Engineer: The target is prefoldin subunit 4.

Target sequence: MAATMKKTVAVEDVNVTFEDQKKINTFARNTNRMTEFKDEIEAKKKSLQNLQDASDDLMMAEDDTLLVPYQIGDVFISHTQEETQEMLEAAKEQLQQEIKDLEGKVSAIQQVLGDLKVQLYAKFGNNINLGADES

Starting minibinder: QDILEIILIAVEEADSESSLEYTLELLQAAVAEAVKRKKGKGSEKLEKLEEYVENQIETFHIFTIKMQKKVIKDYIEELKKLESQ

Predicted structure:
Amino acid sequence: MAATMKKTVAVEDVNVTFEDQKKINTFARNTNRMTEFKDEIEAKKKSLQNLQDASDDLMMAEDDTLLVPYQIGDVFISHTQEETQEMLEAAKEQLQQEIKDLEGKVSAIQQVLGDLKVQLYAKFGNNINLGADES
Amino acid sequence: QDILEIILIAVEEADSESSLEYTLELLQAAVAEAVKRKKGKGSEKLEKLEEYVENQIETFHIFTIKMQKKVIKDYIEELKKLESQ
């Protein structure tokens, strides 16, 4: 069933109660929070891809006794190829865990937003647009 | 008093969300003045209305223009009712 379809509700048939205002505020806060988490996930996925590319480039090097500059935050460190691969894998694992934690938070928020959306559209129908801030 | 007439005219003539958002802010100021004038003299319902209007400002944009006009008119009617008590 397409539960998010807006029905026609006459403006005169609904009033905005304090409880409705609280649901709308909760929806807005969680939408903003979810957007922030999604943006952070995207940035961390980009960093993860960069680490994977660096790891791939390092594995194609023929001389593993050369010192390899590697950036950790704002610091460059010269290490053996083996030490650099270990540092890259540790950084990748940390980012993967952070992404997983953030994805869990997004999923939880998506459930809250879904429940609120159904309730608010059931009451207000075509008199609200909960996606108005998606432009 | 004459601020409410200005607000009612603005609501009826509004054809954009930004003009209705500004109108709601004017109404919020009118309600706040009503609370000040009646403080301690049965102002509890006026203070509640003030809270409703303040809460509405953050989320007003999710309503259609038609619904926004109704909400403002409902608040105006409630303010008039409470001031007549």

Analyst: All structures and binding effects here are predictions rather than measurements, and may be mistaken.

Engineer: What does Phe63Leu/Val71Lys do to the binder?

Analyst: It comes out far behind the starting design, our reference, with no reliable bound arrangement predicted. Binder loop residue Phe63 originally nestles among the target's hydrophobic Val16, Ile24, Phe124 and Ile128, while Val71 in helix 4 grazes that same Val16. Removing the ring or putting a charge near this patch could be responsible.

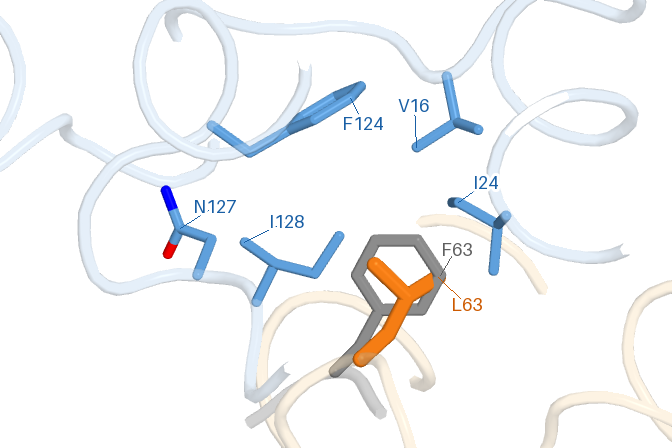
Phe63Leu, with the old side chain gray, the new one orange, and target residues including Val16, Ile24, Phe124 and Ile128 blue. The close-ups each come from a single predicted structure, whose polar contacts are dashed; the description keeps to bonds found in a majority of the models.

Engineer: How about Gln56Arg/Thr64Val?

Analyst: That is a much poorer predicted binder, which cannot be placed with confidence. In the reference, Gln56 in binder helix 3 hydrogen-bonds to target Gln21, and loop residue Thr64 rests against target Asn127, their backbones hydrogen-bonded. Arginine adds bulk and charge, and valine removes a hydroxyl, but this step cannot separate their effects.

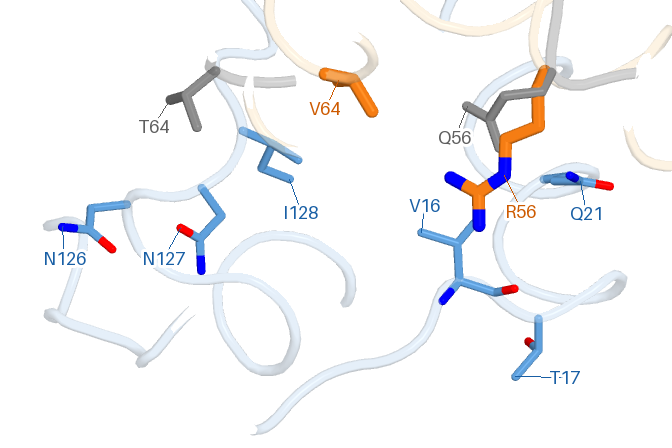
Gln56Arg/Thr64Val laid onto the earlier pose, near target Gln21 and Asn127.

Engineer: What happens with Lys70Glu?

Analyst: It falls far behind in the prediction. From binder helix 4, Lys70 lies against target Val11 and Glu12 and hydrogen-bonds to Asn15 and the Val14 backbone. Glutamate only brushes Asn15. Binder Lys66 and Met67 also leave target Val11 and Val14, respectively, and new bonds from binder Asp74 to Asn15 do not compensate. A negative charge may be unwelcome near the target's acidic Glu12.

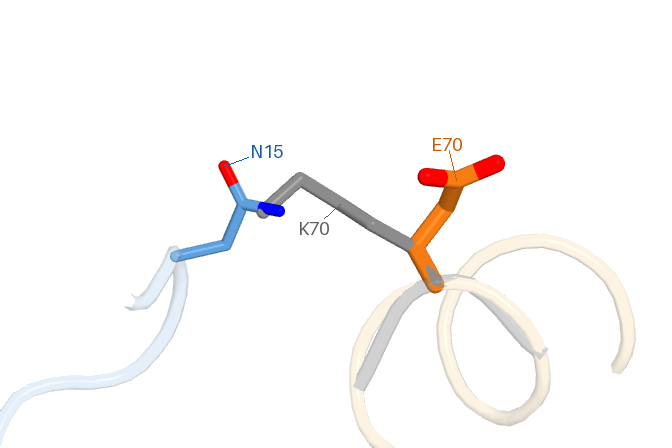
Lys70Glu beside target Asn15, with the old binder laid onto the new pose.

Engineer: And Ile62Leu, in the binder's loop?

Analyst: The prediction is about level, so the reference stays. Leucine keeps the backbone-to-backbone hydrogen bond with target Asn129 but gives up isoleucine's contact with target Ile24 and Ile128. Binder Tyr52 and Tyr75 also stop bonding to target Gln21. This suggests that the backbone at position 62 matters more than its exact hydrophobic shape.

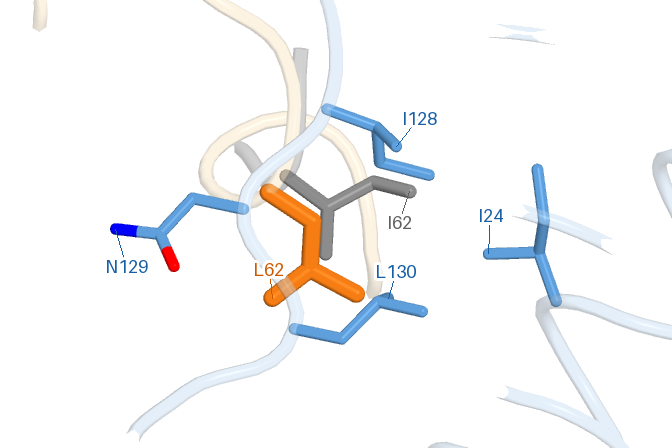
Ile62Leu with target Ile24, Ile128, Asn129 and Leu130.

Engineer: Where does Gln56Phe land?

Analyst: Roughly even with the reference in predicted binding, and it is not kept. The ring cannot reproduce glutamine's hydrogen bond to target Gln21 and only skims that residue, so the bond appears dispensable.

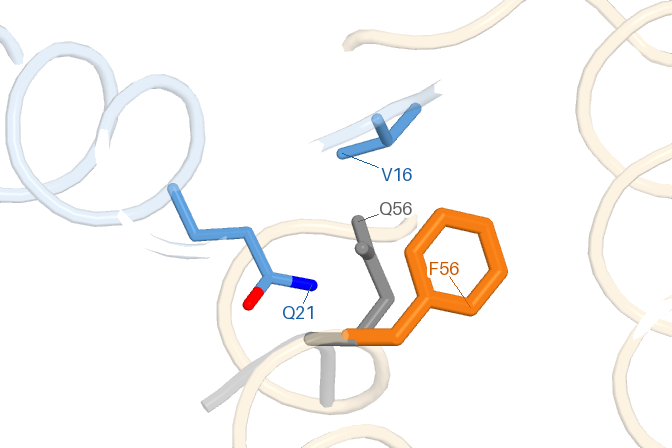
Gln56Phe near target Val16 and Gln21.

Engineer: What about Glu51Leu/Asn55Leu, both in helix 3?

Analyst: Predicted binding hardly changes, and the reference holds. Binder position 51 touches target Phe18 with either side chain, while position 55 shifts from target Gln21 to Asn25. Binder Glu58 and Thr59 gain hydrogen bonds to target Asn25 and Gln21, respectively, as binder Tyr52 and Tyr75 lose theirs to Gln21. The greasier helix face seems merely to trade contacts.

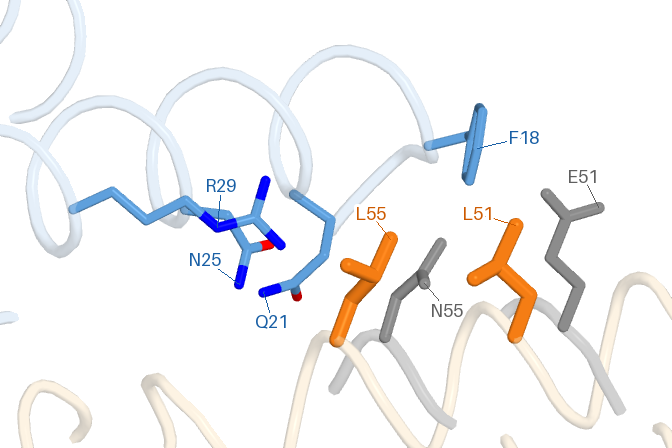
Glu51Leu/Asn55Leu with target Phe18, Gln21, Asn25 and Arg29.

Engineer: How does Lys70Thr fare?

Analyst: It comes out about level in the prediction and is set aside. Threonine touches target Asn15 but lacks lysine's hydrogen bonds, while binder Glu44 and Lys48 pick up target Val9, with Lys48 also reaching Val11. Since threonine gives up much the same contacts as glutamate, the earlier penalty probably reflects negative charge, although the new contacts may also compensate here.

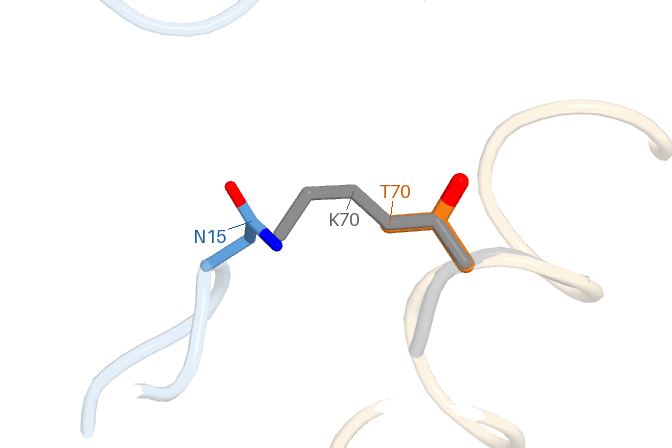
Lys70Thr beside target Asn15, with the old binder laid onto the new pose.

Engineer: And Lys66Arg, on the same helix?

Analyst: Neither ahead nor behind in the prediction, so lysine stays. Both side chains are long and positive, and both lean on target Val11, which fits their being interchangeable here.

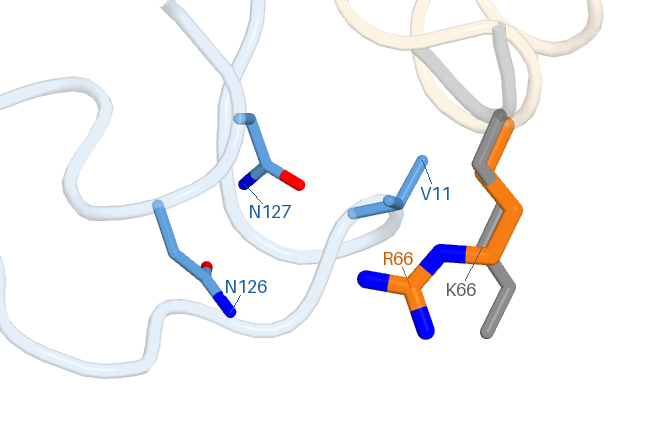
Lys66Arg with target Val11, Asn126 and Asn127.

Engineer: What comes of Asp74Pro?

Analyst: A far poorer predicted binder, without a dependable position on the target. Binder Asp74 only grazes target Asn15, so lost contact explains little. It sits in helix 4, however, and proline lacks the backbone hydrogen needed for helical bonding. Distortion of this binding helix is the likely cause.

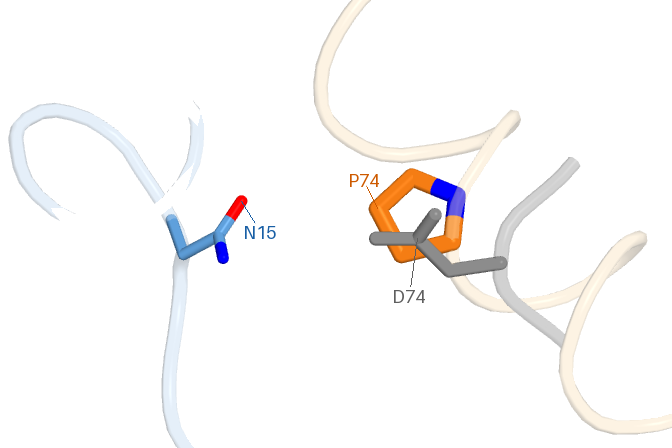
Asp74Pro near target Asn15.

Engineer: What does Phe63His give?

Analyst: It drops far behind in the prediction, and no convincing complex emerges. Histidine retains a ring but is smaller and more polar, apparently a poor match for target Val16, Ile24, Phe124 and Ile128. As a lone replacement, it points directly to the importance of binder Phe63.

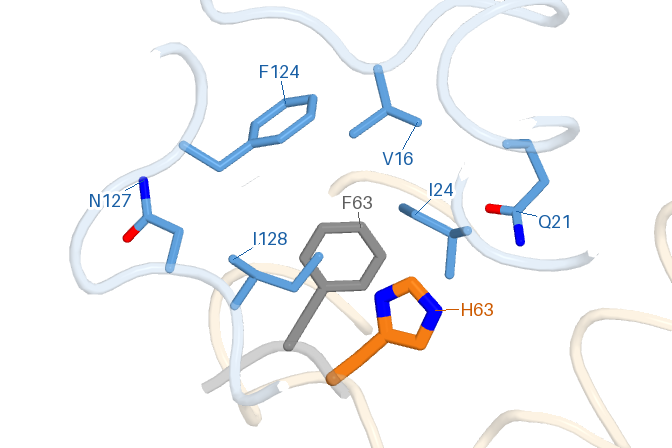
Phe63His among target residues including Val16, Ile24, Phe124 and Ile128.

Engineer: Suppose the step is Tyr52Arg/Met67Arg.

Analyst: Predicted binding is much poorer, and the binder's placement becomes uncertain. In the reference, Tyr52 on helix 3 meets target Phe18 and Gln21, while Met67 on helix 4 fits against target Val14, Phe124 and Asn127. Both arginines bring charge to largely nonpolar contacts, so either could do the damage.

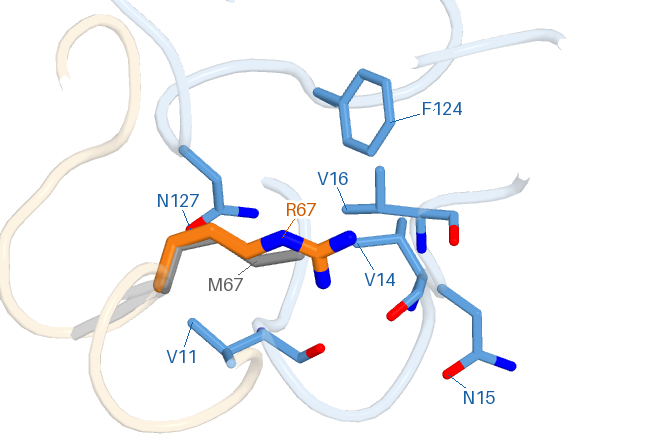
Met67Arg laid onto the earlier pose, near target Val14, Phe124 and Asn127.

Engineer: And Phe63Leu/Thr64Tyr?

Analyst: This comes out far behind too, with no trustworthy docking predicted. Leucine may underfill the hydrophobic site, and tyrosine may crowd the loop where it pairs with the backbone of target Asn127. Both variants containing Phe63Leu fare badly, which casts suspicion on it, but neither isolates it.

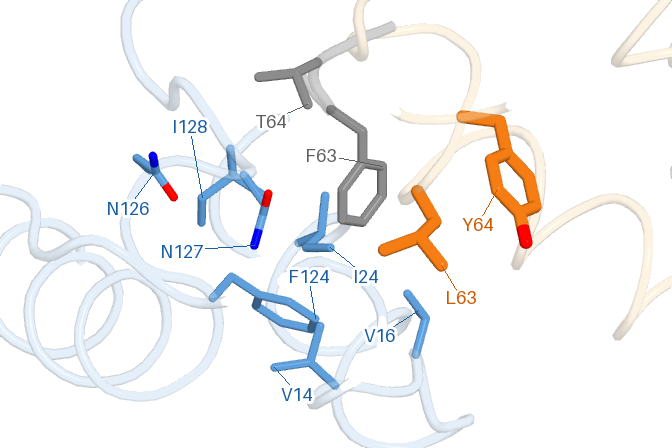
Phe63Leu/Thr64Tyr laid onto the earlier pose, near target Val16, Ile24, Phe124 and Asn127.

Engineer: How does Gln1Ser/Ile62Leu compare?

Analyst: It is a better predicted binder and becomes the reference. Position 1, at the binder's tip, has no lasting target contact before or after. Binder Leu62 again keeps the backbone bond to target Asn129 while releasing Ile24 and Ile128. Target Gln21 gains contact with binder Gln56 and a hydrogen bond from Thr59, but loses its links to binder Tyr52 and Asn55. Ile62Leu alone is neutral, and the contacts do not explain why adding the serine helps.

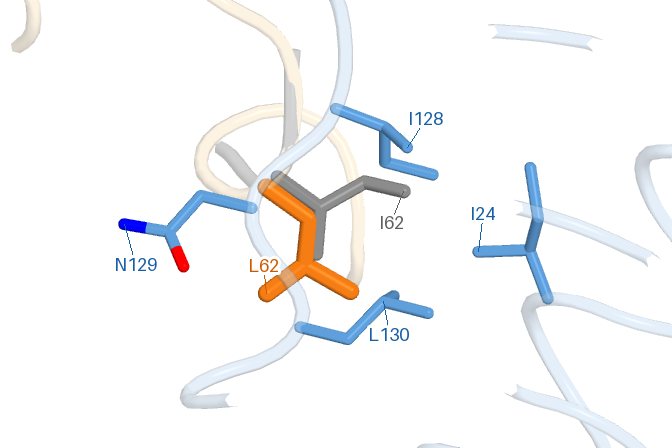
Ile62Leu alongside target Ile24, Ile128, Asn129 and Leu130.

Engineer: From that reference, what does Tyr52Thr do?

Analyst: It comes out ahead in the prediction and is carried forward. Where tyrosine touches target Phe18, threonine touches both Phe18 and Gln21. Binder Glu51 also regains target Phe18, although binder Phe63 slips off target Phe124. The smaller side chain may let helix 3 settle more comfortably against the target's helix.

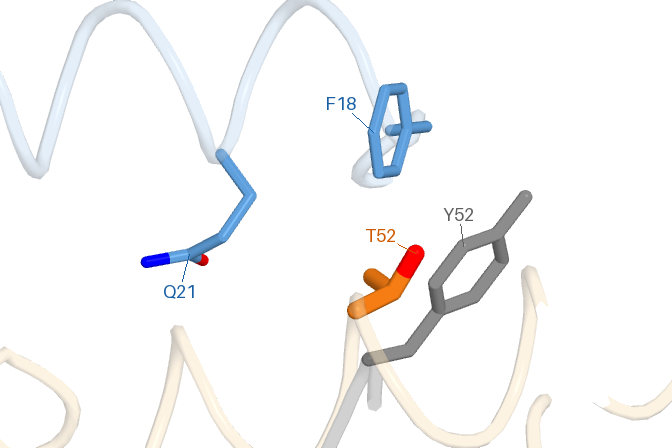
Tyr52Thr with target Phe18 and Gln21.

Engineer: What about Glu51Phe next door?

Analyst: There is no clear predicted difference, so glutamate remains. The ring keeps target Phe18 and reaches Lys22, but binder Thr52 loses Phe18, and binder Lys70 loses its hydrogen bond to target Asn15. The gains and losses plausibly cancel.

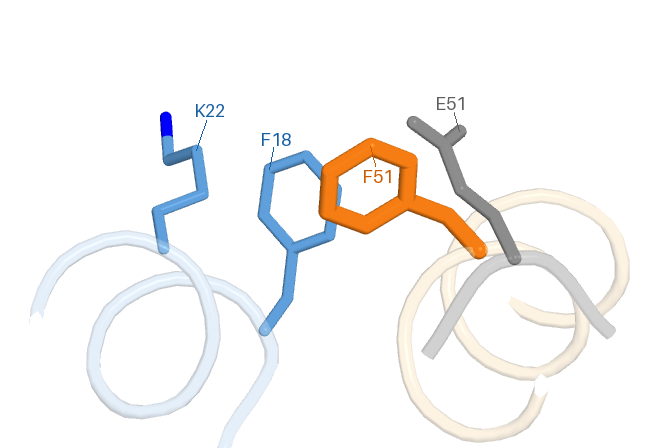
Glu51Phe with target Phe18 and Lys22.

Engineer: And Lys48Ile/Asp74Trp?

Analyst: The prediction puts that pair far behind the reference. Binder position 48 in helix 3 touches target Phe18 either way. Whereas aspartate just brushes target Asn15, tryptophan spreads over Val16, Thr17 and Phe18 and hydrogen-bonds to the Val16 backbone. Binder Asn55 loses its backbone bond to target Asn25, but the contacts do not account for so large a drop, and neither replacement can be singled out.

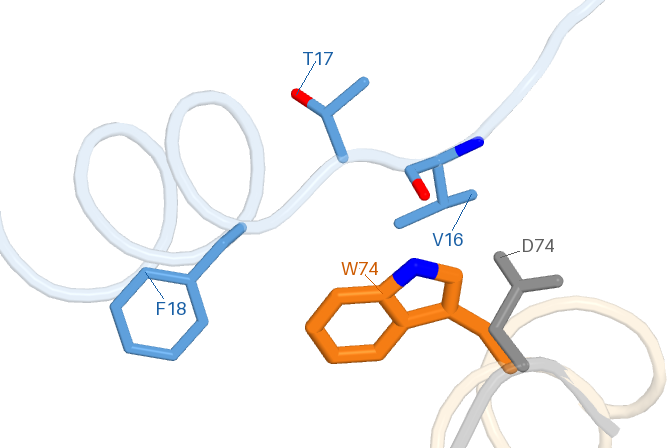
Asp74Trp near target Val16, Thr17 and Phe18, with the old binder laid onto the new pose.

Engineer: How does His61Tyr turn out?

Analyst: Essentially tied in the prediction, and it is not adopted. Neither side chain at this binder loop position engages the target consistently. Binder Phe63 recovers its contact with target Phe124, to no evident benefit.

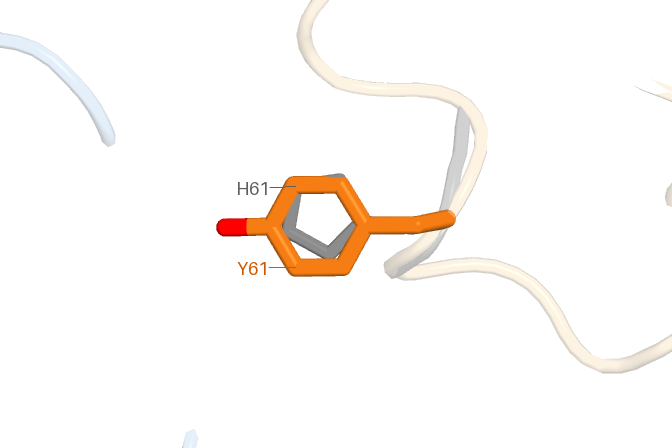
His61Tyr, with no target residue close enough to be drawn.

Engineer: What is the effect of Glu58Leu/Leu62Arg?

Analyst: It makes a poorer predicted binder, so the reference stands. Binder loop position 58 only skims target Asn25 in either form. Arginine preserves the backbone pairing with target Asn129 and adds a bond to the Leu130 backbone. However, binder Thr52 no longer nestles against target Phe18 and Gln21, bonding to Gln21 through its backbone instead. A shifted helix 3 may be the cost, and either replacement could cause it.

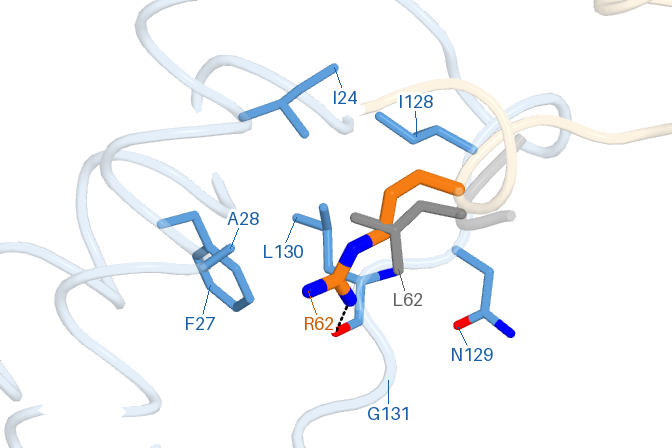
Leu62Arg with target residues including Ile24, Ile128, Asn129 and Leu130.

Engineer: Which design is best overall?

Analyst: The one carrying Gln1Ser/Tyr52Thr/Ile62Leu. It comes out far ahead of the start in the prediction, with a confidently modelled interface.

Final sequence: SDILEIILIAVEEADSESSLEYTLELLQAAVAEAVKRKKGKGSEKLEKLEETVENQIETFHLFTIKMQKKVIKDYIEELKKLESQ

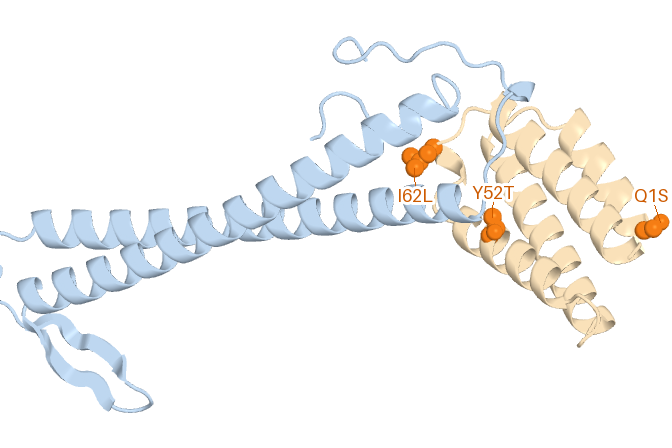
The whole final complex, with the target pale blue, the binder pale orange, and side chains that differ from the start as orange spheres.

Engineer: So what does this target want from a binder?

Analyst: The predictions favor a loop that sets a large nonpolar ring, binder Phe63, against target Val16, Ile24 and Ile128. On either side, binder Leu62 and Thr64 pair their backbones with target Asn129 and Asn127. Leucine or isoleucine suits position 62.

On binder helix 4, they favor keeping hydrophobic Met67 against target Val14 and Phe124, though its role is never isolated. Position 66 accepts lysine or arginine, and position 70 lysine or threonine. Binder helix 3 covers target Phe18, Gln21 and Asn25, helped by Thr59 in the adjoining loop. Compact threonine is preferred to tyrosine at binder position 52, while greasier side chains at 51, 55 and 56 bring no predicted gain.

On the binder, avoid a polar ring at 63, negative charge at 70 and proline at 74. Paired replacements also counsel caution with leucine at 63, changes to Thr64, charged residues at 52, 62, 67 or 71, and tryptophan at 74, whose broader contact comes in a much poorer predicted binder.